Engineer: The target is a YlbF family regulator from Verrucomicrobiae, possibly just one domain of it: METLSPNSAILEKTRELCTLILQSGEYQENVAKIEAFFADDGAQADYRAFAKLGEDLHHKQQAGEITEDDITGYETKLNEIKSNEVTSNFMNAEEALNSMASQISKQVGKTLELGRLPTPEDLESGGCCGGGSCGGDSC

The starting binder is a nanobody: QVQLQESGGGLVQPGGSLRLSCAASGTNIIFTPLGWYRQAPGKERELVASIDRKGRTNYAESVEGRFTISRDNVKNTLYLQMNSLKPEDTAMYYCRDDFLESWGQGTQVTVSS

Structure prediction before any mutation:
């Protein structure tokens, strides 16, 4: 298994990209929101309870036992979680940082696939369906 | 609904290597404390390696220098690279989300003498 040389120009530029990420306000602000969540025991407990509720619903769905009361209870808890600023900030911060990582990965992946720099349309189209937009099918 | 699925276990000779994978769904692992645990027959489940929210790693003394924990945020997957395997490493290996306290189903590692 061959990897890029540690001194390659590609890895040098990659390290420069990572430096820019660390210096960005988006990274710093979103990490602060994540830290605030992990400093808040109440928010953590509520989020854990919501996650367990989702797991229980998944098991009921697989067993064919899910009810309208189950769905209503889940939606009520979800609304409660979203109304808590610390928890809402945490969820949005995780999504933002994950989206940043995914956008960078997609740029690299599309470049390798296409053999050229992708256009904004190439990045939006999902890439595996070819030219034009695709109807949401996964490749 | 958090799901963790381990893979990569198997039978290996002493001194060999394995790489375990733990694919996560229903959770974003980038800032989650995660761990690999193992349980040999008749023994309690023990921590093997962990990685905290800030990427700091910790290892059981018995595996330090031989095992490496890492995660791939794009694939949402936790890894355990196991080198220089010994018969005493034989166990069922589990990944765990240490914040949500969710366990995977486990993957068997057997090191034959």
């Amino acid at each position: 298994m061959e990897t890029l040389s540690p001194n390659s120009a590609i890895l040098e530029k990659t390290r420069e990209l990572c430096t820019l990420i660390l210096q960005s306000g988006e990274y710093q602000e979103n990490v602060a929101k994540i830290e605030a969540f992990f400093a808040d025991d109440g928010a953590q407990a509520d989020y854990r309870a919501f996650a367990k509720l989702g797991e229980d619903l998944h098991h009921k769905q697989q067993a064919g036992e899910i009810t309208e009361d189950d769905i209503t209870g889940y939606e009520t808890k979800l609304n409660e979680i979203k109304s808590n600023e610390v928890t809402s900030n945490f969820m949005n911060a995780e999504e933002a940082l994950n989206s940043m990582a995914s956008q960078i990965s997609k740029q690299v992946g599309k470049t390798l696939e296409l053999g050229r720099l992708p256009t904004p349309e190439d990045l939006e189209s999902g890439g595996c369906c070819g030219g034009g937009s695709c109807g949401g099918d996964s490749c | 609904q958090v799901q963790l699925q381990e893979s990569g276990g198997g039978l290996v000779q002493p001194g060999g290597s394995l790489r375990l994978s733990c694919a996560a769904s229903g959770t974003n692992i980038i800032f989650t404390p995660l761990g690999w645990y193992r349980q040999a027959p008749g023994k309690e489940r023990e921590l093997v390696a962990s990685i905290d929210r800030k990427g700091r790693t910790n290892y059981a003394e018995s595996v330090e220098g031989r095992f490496t924990i890492s995660r791939d945020n794009v694939k949402n997957t936790l890894y355990l690279q196991m080198n220089s395997l010994k018969p005493e490493d034989t166990a069922m290996y589990y990944c765990r989300d240490d914040f949500l306290e969710s366990w995977g189903q486990g993957t068997q590692v057997t090191v034959s003498s």

Where does it sit?

Analyst: On a largely helical surface. Numbering runs sequentially along each chain, without an antibody scheme. In the binder's CDR1, F31 rests against target I34 and L97, and N28 against target N98. In CDR2, R53 and K54 form salt bridges with target E35, and R53 also touches target F38. In CDR3, F99 nestles among target F37, F38, Q44, Y47 and R48, with a backbone hydrogen bond to R48, while L100 meets target R48 and A51. Framework residues Q1 and Q3 hydrogen-bond to target H58. All structures and binding effects here are computed, and none is measured.

Engineer: With that as the reference, what does F31L do?

Analyst: It is predicted to weaken binding greatly. The reference's phenyl ring lies against the hydrophobic target residues I34 and L97, whereas the leucine candidate has no reliable placement on the target. Leucine is also hydrophobic, so the ring's size or flat shape probably matters.

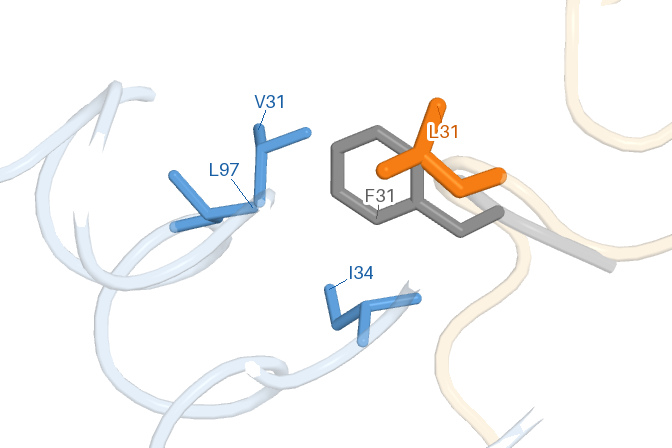
Binder edit F31L beside target V31, I34 and L97, with the old side chain gray, the new one orange and target residues blue. Here and below, any dashes link polar atoms that lie close in one sampled model; a bond that most other predictions lack is treated as absent in the text.

Engineer: What about F99E in CDR3?

Analyst: Predicted affinity is far lower, and the complex has no dependable geometry. Target R48 might seem a natural partner for glutamate, but the phenylalanine also touches target F37, F38 and Y47. Burying a charge among those rings is likely to be costly.

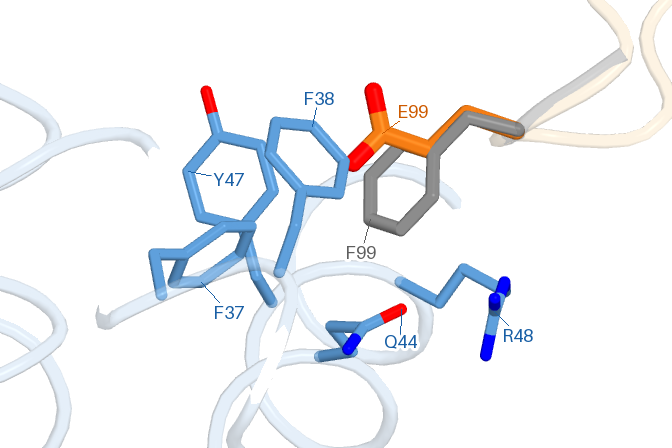
F99E laid onto the reference pose, among target F37, F38, Q44, Y47 and R48.

Engineer: And the shorter acid, F99D?

Analyst: This candidate is predicted to bind much worse, again with no trustworthy pose. Aspartate brings the same charge and even less nonpolar surface to replace the ring, which supports the idea that this pocket disfavors acids.

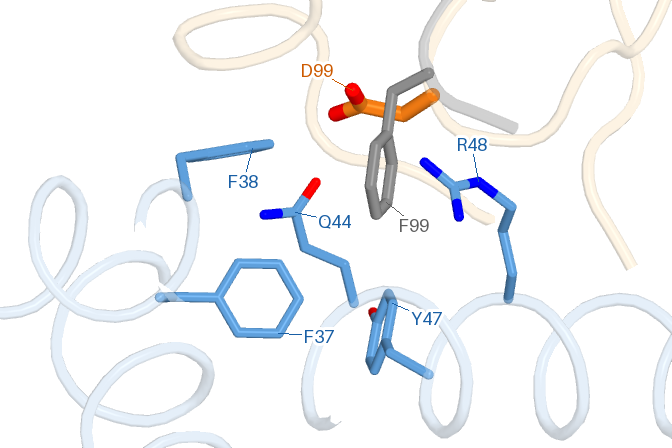
F99D laid onto the reference pose, with target F37, F38, Q44, Y47 and R48.

Engineer: How does F31W/R53M/F99H fare?

Analyst: It is predicted to impair binding severely. It enlarges the ring facing target I34 and L97, removes the charge that pairs binder position 53 with target E35, and puts a more polar ring in the CDR3 pocket. No convincing arrangement emerges, and the three effects cannot be separated.

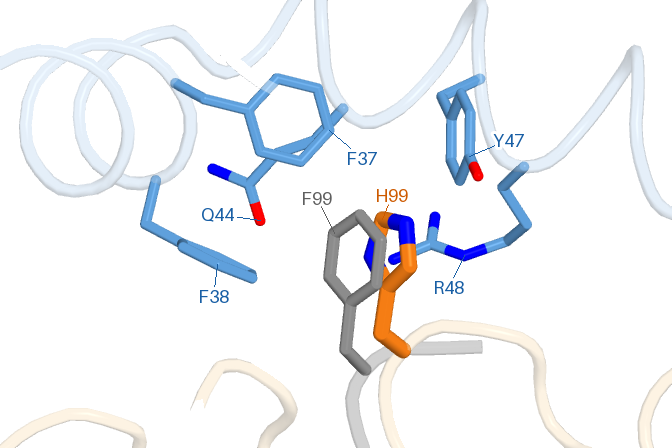
F99H with target F37, F38, Q44, Y47 and R48.

Engineer: What happens with R53K/F99M?

Analyst: Predicted affinity is lower. Lysine keeps the charge suited to target E35 but lacks arginine's flat end group, and methionine is a flexible substitute for the ring beside target F37 and F38. The placement is too uncertain to show new contacts, and either edit could be responsible. The starting design remains the reference.

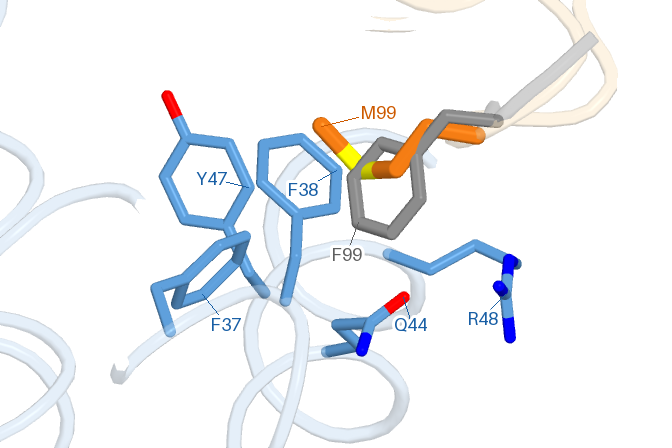
F99M among target F37, F38, Q44, Y47 and R48.

Engineer: What does N28Y do in CDR1?

Analyst: It is predicted to strengthen binding. Asparagine lies against target N98 alone, while tyrosine spreads across target E94, E95 and N98. Binder framework residue V74 also comes to touch target A101. A broad ring with a polar tip plausibly suits this patch, covering the side chains' carbon atoms while remaining compatible with their polar ends. This candidate becomes the reference.

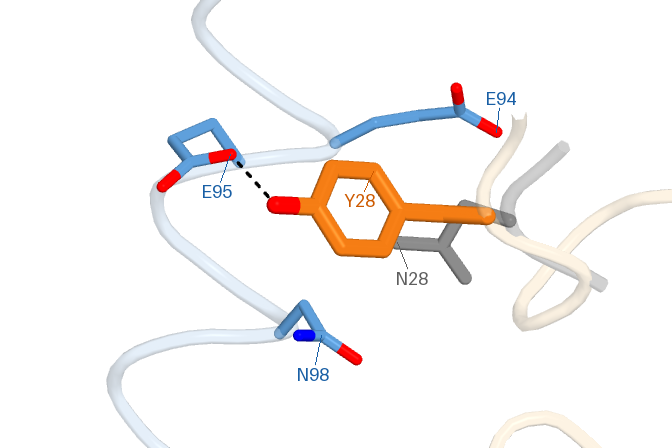
N28Y beside target E94, E95 and N98.

Engineer: What about F31Y/R53K/F99Y on that reference?

Analyst: It is predicted to bind far worse, with no credible pose. Both phenylalanines gain a hydroxyl, one near target I34 and L97 and the other in the CDR3 pocket, while lysine replaces the arginine at target E35 and F38. A hydroxyl can be costly if buried without a partner, but no edit is isolated here.

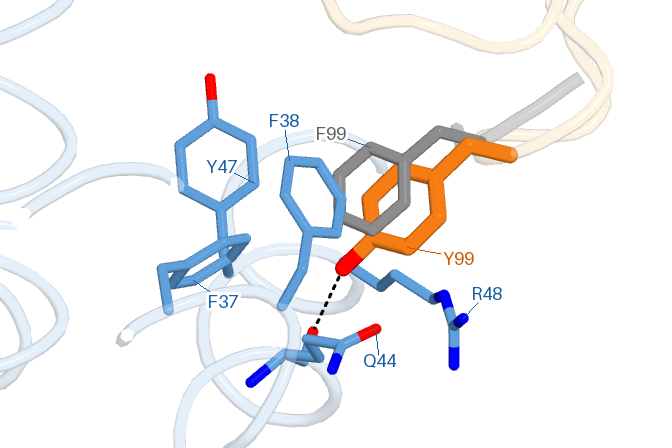
F99Y with target F37, F38, Q44, Y47 and R48.

Engineer: And Y28P/K54H/F99Y?

Analyst: Predicted affinity is essentially unchanged, so the reference stays. Binder P28 still meets target E94, E95 and N98. Binder H54 only grazes target E35, losing the salt bridge. Binder Y99 keeps the ring's neighbors and hydrogen-bonds to target Q44, though the backbone bond to target R48 drops out. Gains and losses may cancel. Tyrosine evidently can fit at 99, which shifts suspicion in the previous candidate toward F31Y or R53K.

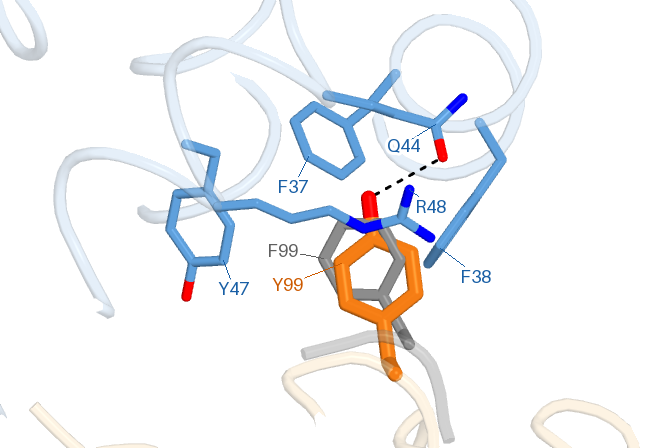
F99Y in this candidate, among target F37, F38, Q44, Y47 and R48.

Engineer: How does I30M/R53F compare?

Analyst: The pair is predicted to improve binding. In CDR1, isoleucine only skims target E94 and L97, while the longer methionine settles against target L97 and N98. In CDR2, phenylalanine gives up the salt bridge but lies against target E35 and F38, and binder P33 also meets F38. Better nonpolar contact may outweigh the lost charge pair, though the credit cannot be divided. Both edits enter the reference.

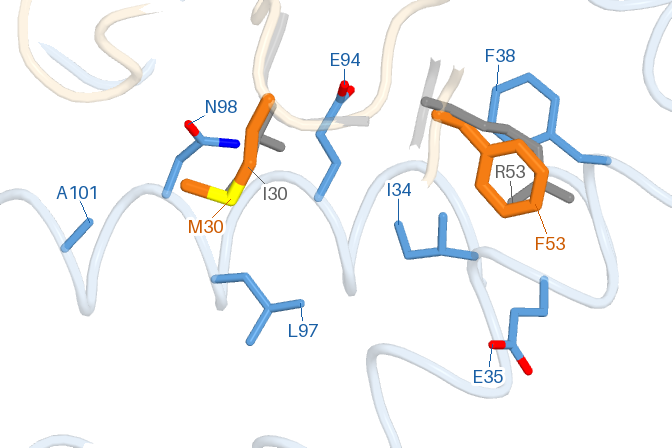
R53F and I30M with target I34, E35, F38, E94, L97, N98 and A101.

Engineer: What comes of K54R/F99L/L100T?

Analyst: Predicted affinity is higher, and all three edits are carried forward. Binder R54 keeps the salt bridge to target E35 and adds a hydrogen bond to target Y27, as arginine's branched tip allows. Binder L99 still touches target F37, F38, Q44 and Y47 and keeps the backbone bond to R48, so this pocket can accept a nonaromatic side chain. Binder T100 retains contact with target Y47 and A51.

Neither CDR3 replacement lies snugly against target R48 as before, but binder E101 now does. Binder F53 also reaches target I34, and binder Q1 reaches target G54. Meanwhile, binder M30 leaves target N98, and binder V74 loses a contact with target S105. The gain belongs to the combination.

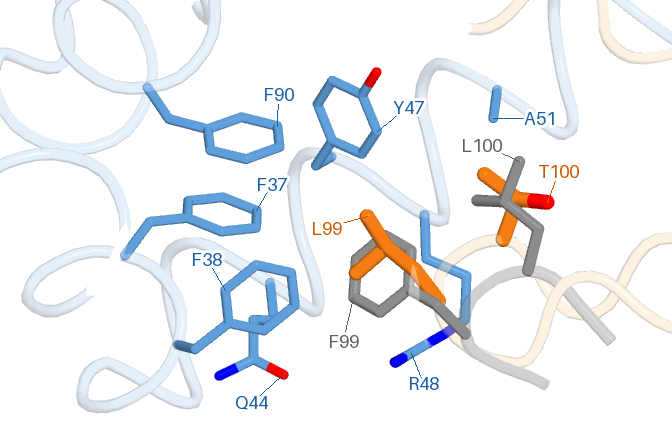
F99L and L100T beside target F37, F38, Q44, Y47, R48, A51 and F90.

Engineer: What is the effect of G26Y/F31W/R54K?

Analyst: This candidate is predicted to bind worse. Binder position 26 in CDR1 makes no lasting contact as either glycine or tyrosine. Tryptophan still meets target I34 and L97. Lysine keeps the salt bridge to target E35 but loses the bond to target Y27. Binder Q1 also parts from target G54, and binder Y28 from target E94. The missing hydrogen bond or the bulkier ring could each contribute.

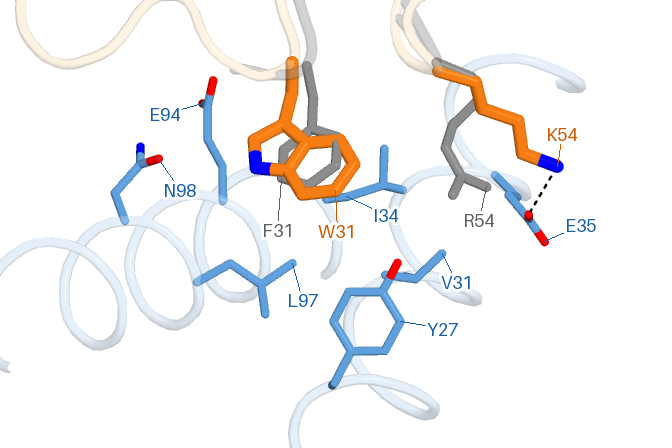
F31W and R54K with target Y27, V31, I34, E35, E94, L97 and N98.

Engineer: And R54Y by itself?

Analyst: It is predicted to weaken binding. Tyrosine touches target E35 and hydrogen-bonds to it, but the salt bridge and the bond to target Y27 disappear, and the binder shifts on the target. A neutral hydroxyl seems a poor replacement for a charged group that engages both residues. The reference keeps R54.

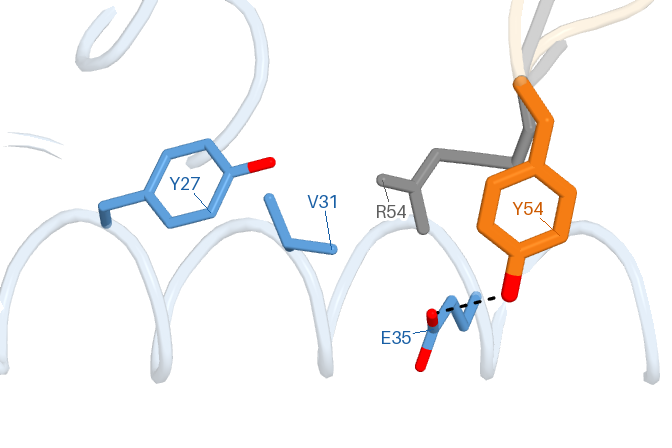
R54Y near target Y27, V31 and E35.

Engineer: What about F31I/T32I in CDR1?

Analyst: Predicted affinity falls sharply. Binder I31 keeps target I34 but trades target L97 for F90 and E94, while position 32 only brushes target E94 before and after. Binder M30 picks up target L97 and N98, and binder L99 picks up target F90. However, binder Y28 loses target E94, and binder R54 loses its bond to target Y27. The interface seems to rearrange around the missing ring without making up for it, although T32I may contribute.

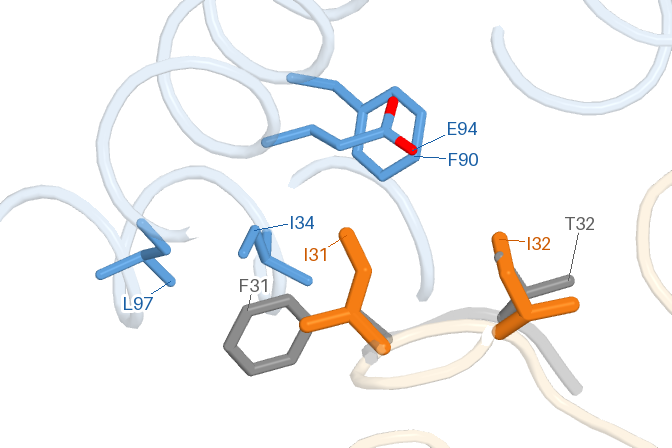
F31I and T32I with target I34, F90, E94 and L97.

Engineer: How does F31I/R54F/T100I do?

Analyst: It is predicted to impair binding heavily, and no pose is dependable. It removes the ring against target I34 and L97, takes away the charged partner of target E35, and puts a larger nonpolar group by target Y47 and A51. Earlier candidates make the first two edits suspect, but none can be singled out.

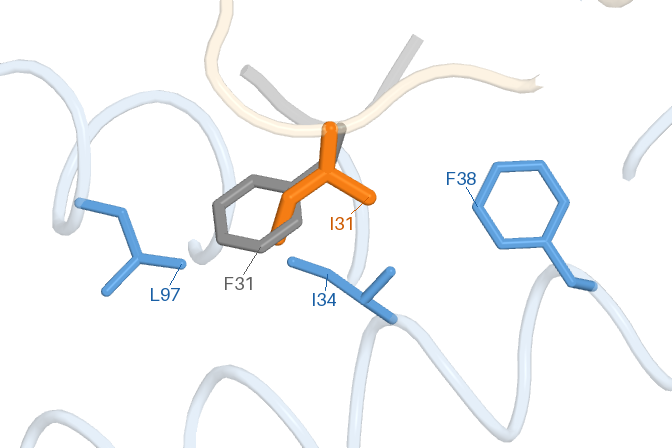
F31I beside target I34, F38 and L97.

Engineer: And F31I/T100S?

Analyst: It is predicted to bind much worse. Binder I31 again meets target I34, F90 and E94 without L97. Serine, lacking threonine's methyl group, loses target Y47 and only grazes target R48 and A51. Binder M30 gains target L97, binder L99 gains target F90, and binder Q1 swaps its contact with target G54 for a hydrogen bond to the backbone of target E55. Binder R54 again loses target Y27. The recurring pattern points toward F31I, though that edit never appears alone.

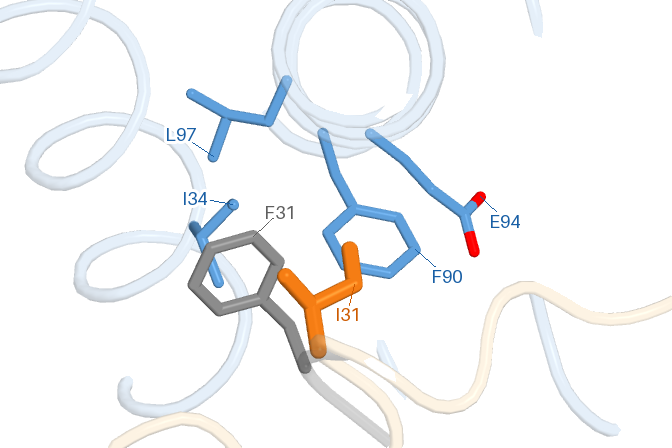
F31I with target I34, F90, E94 and L97.

Engineer: Which design is best overall?

Analyst: The current reference, carrying N28Y/I30M/R53F/K54R/F99L/L100T. It is predicted to bind far better than the start, with a confidently modelled interface. That model also shows binder Y28 hydrogen-bonding to target E95 and touching target S138, and binder E101 forming a salt bridge with target R48.

Its sequence is: QVQLQESGGGLVQPGGSLRLSCAASGTYIMFTPLGWYRQAPGKERELVASIDFRGRTNYAESVEGRFTISRDNVKNTLYLQMNSLKPEDTAMYYCRDDLTESWGQGTQVTVSS

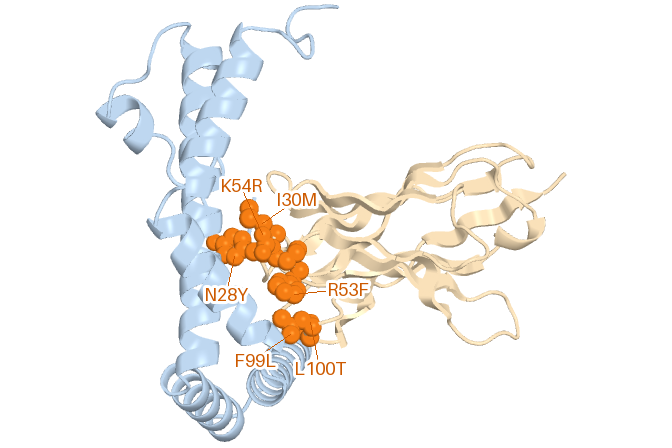
The whole final complex, with the target pale blue, the binder pale orange and side chains that differ from the start as orange spheres.

Engineer: So what does this target want from a binder?

Analyst: The predictions favor phenylalanine at binder position 31, against target I34 and L97. Every candidate replacing it has lower predicted affinity, though only leucine appears alone. At binder 99, they favor an uncharged, largely hydrophobic side chain among target F37, F38 and Y47, with leucine, phenylalanine and tyrosine all accommodated. They also favor tyrosine at binder 28, across target E94, E95 and N98, and arginine at binder 54, engaging target E35 and Y27.

Supporting contacts come from binder F53 on target I34, E35 and F38, binder T100 on target Y47 and A51, binder E101 on target R48, and binder Q1 and Q3 on target H58. M30 arrives together with F53, so its own value is uncertain. The predictions argue against acids at binder 99 despite the nearby arginine, against smaller aliphatic side chains at 31, and against trading the charge at 54 for an aromatic ring.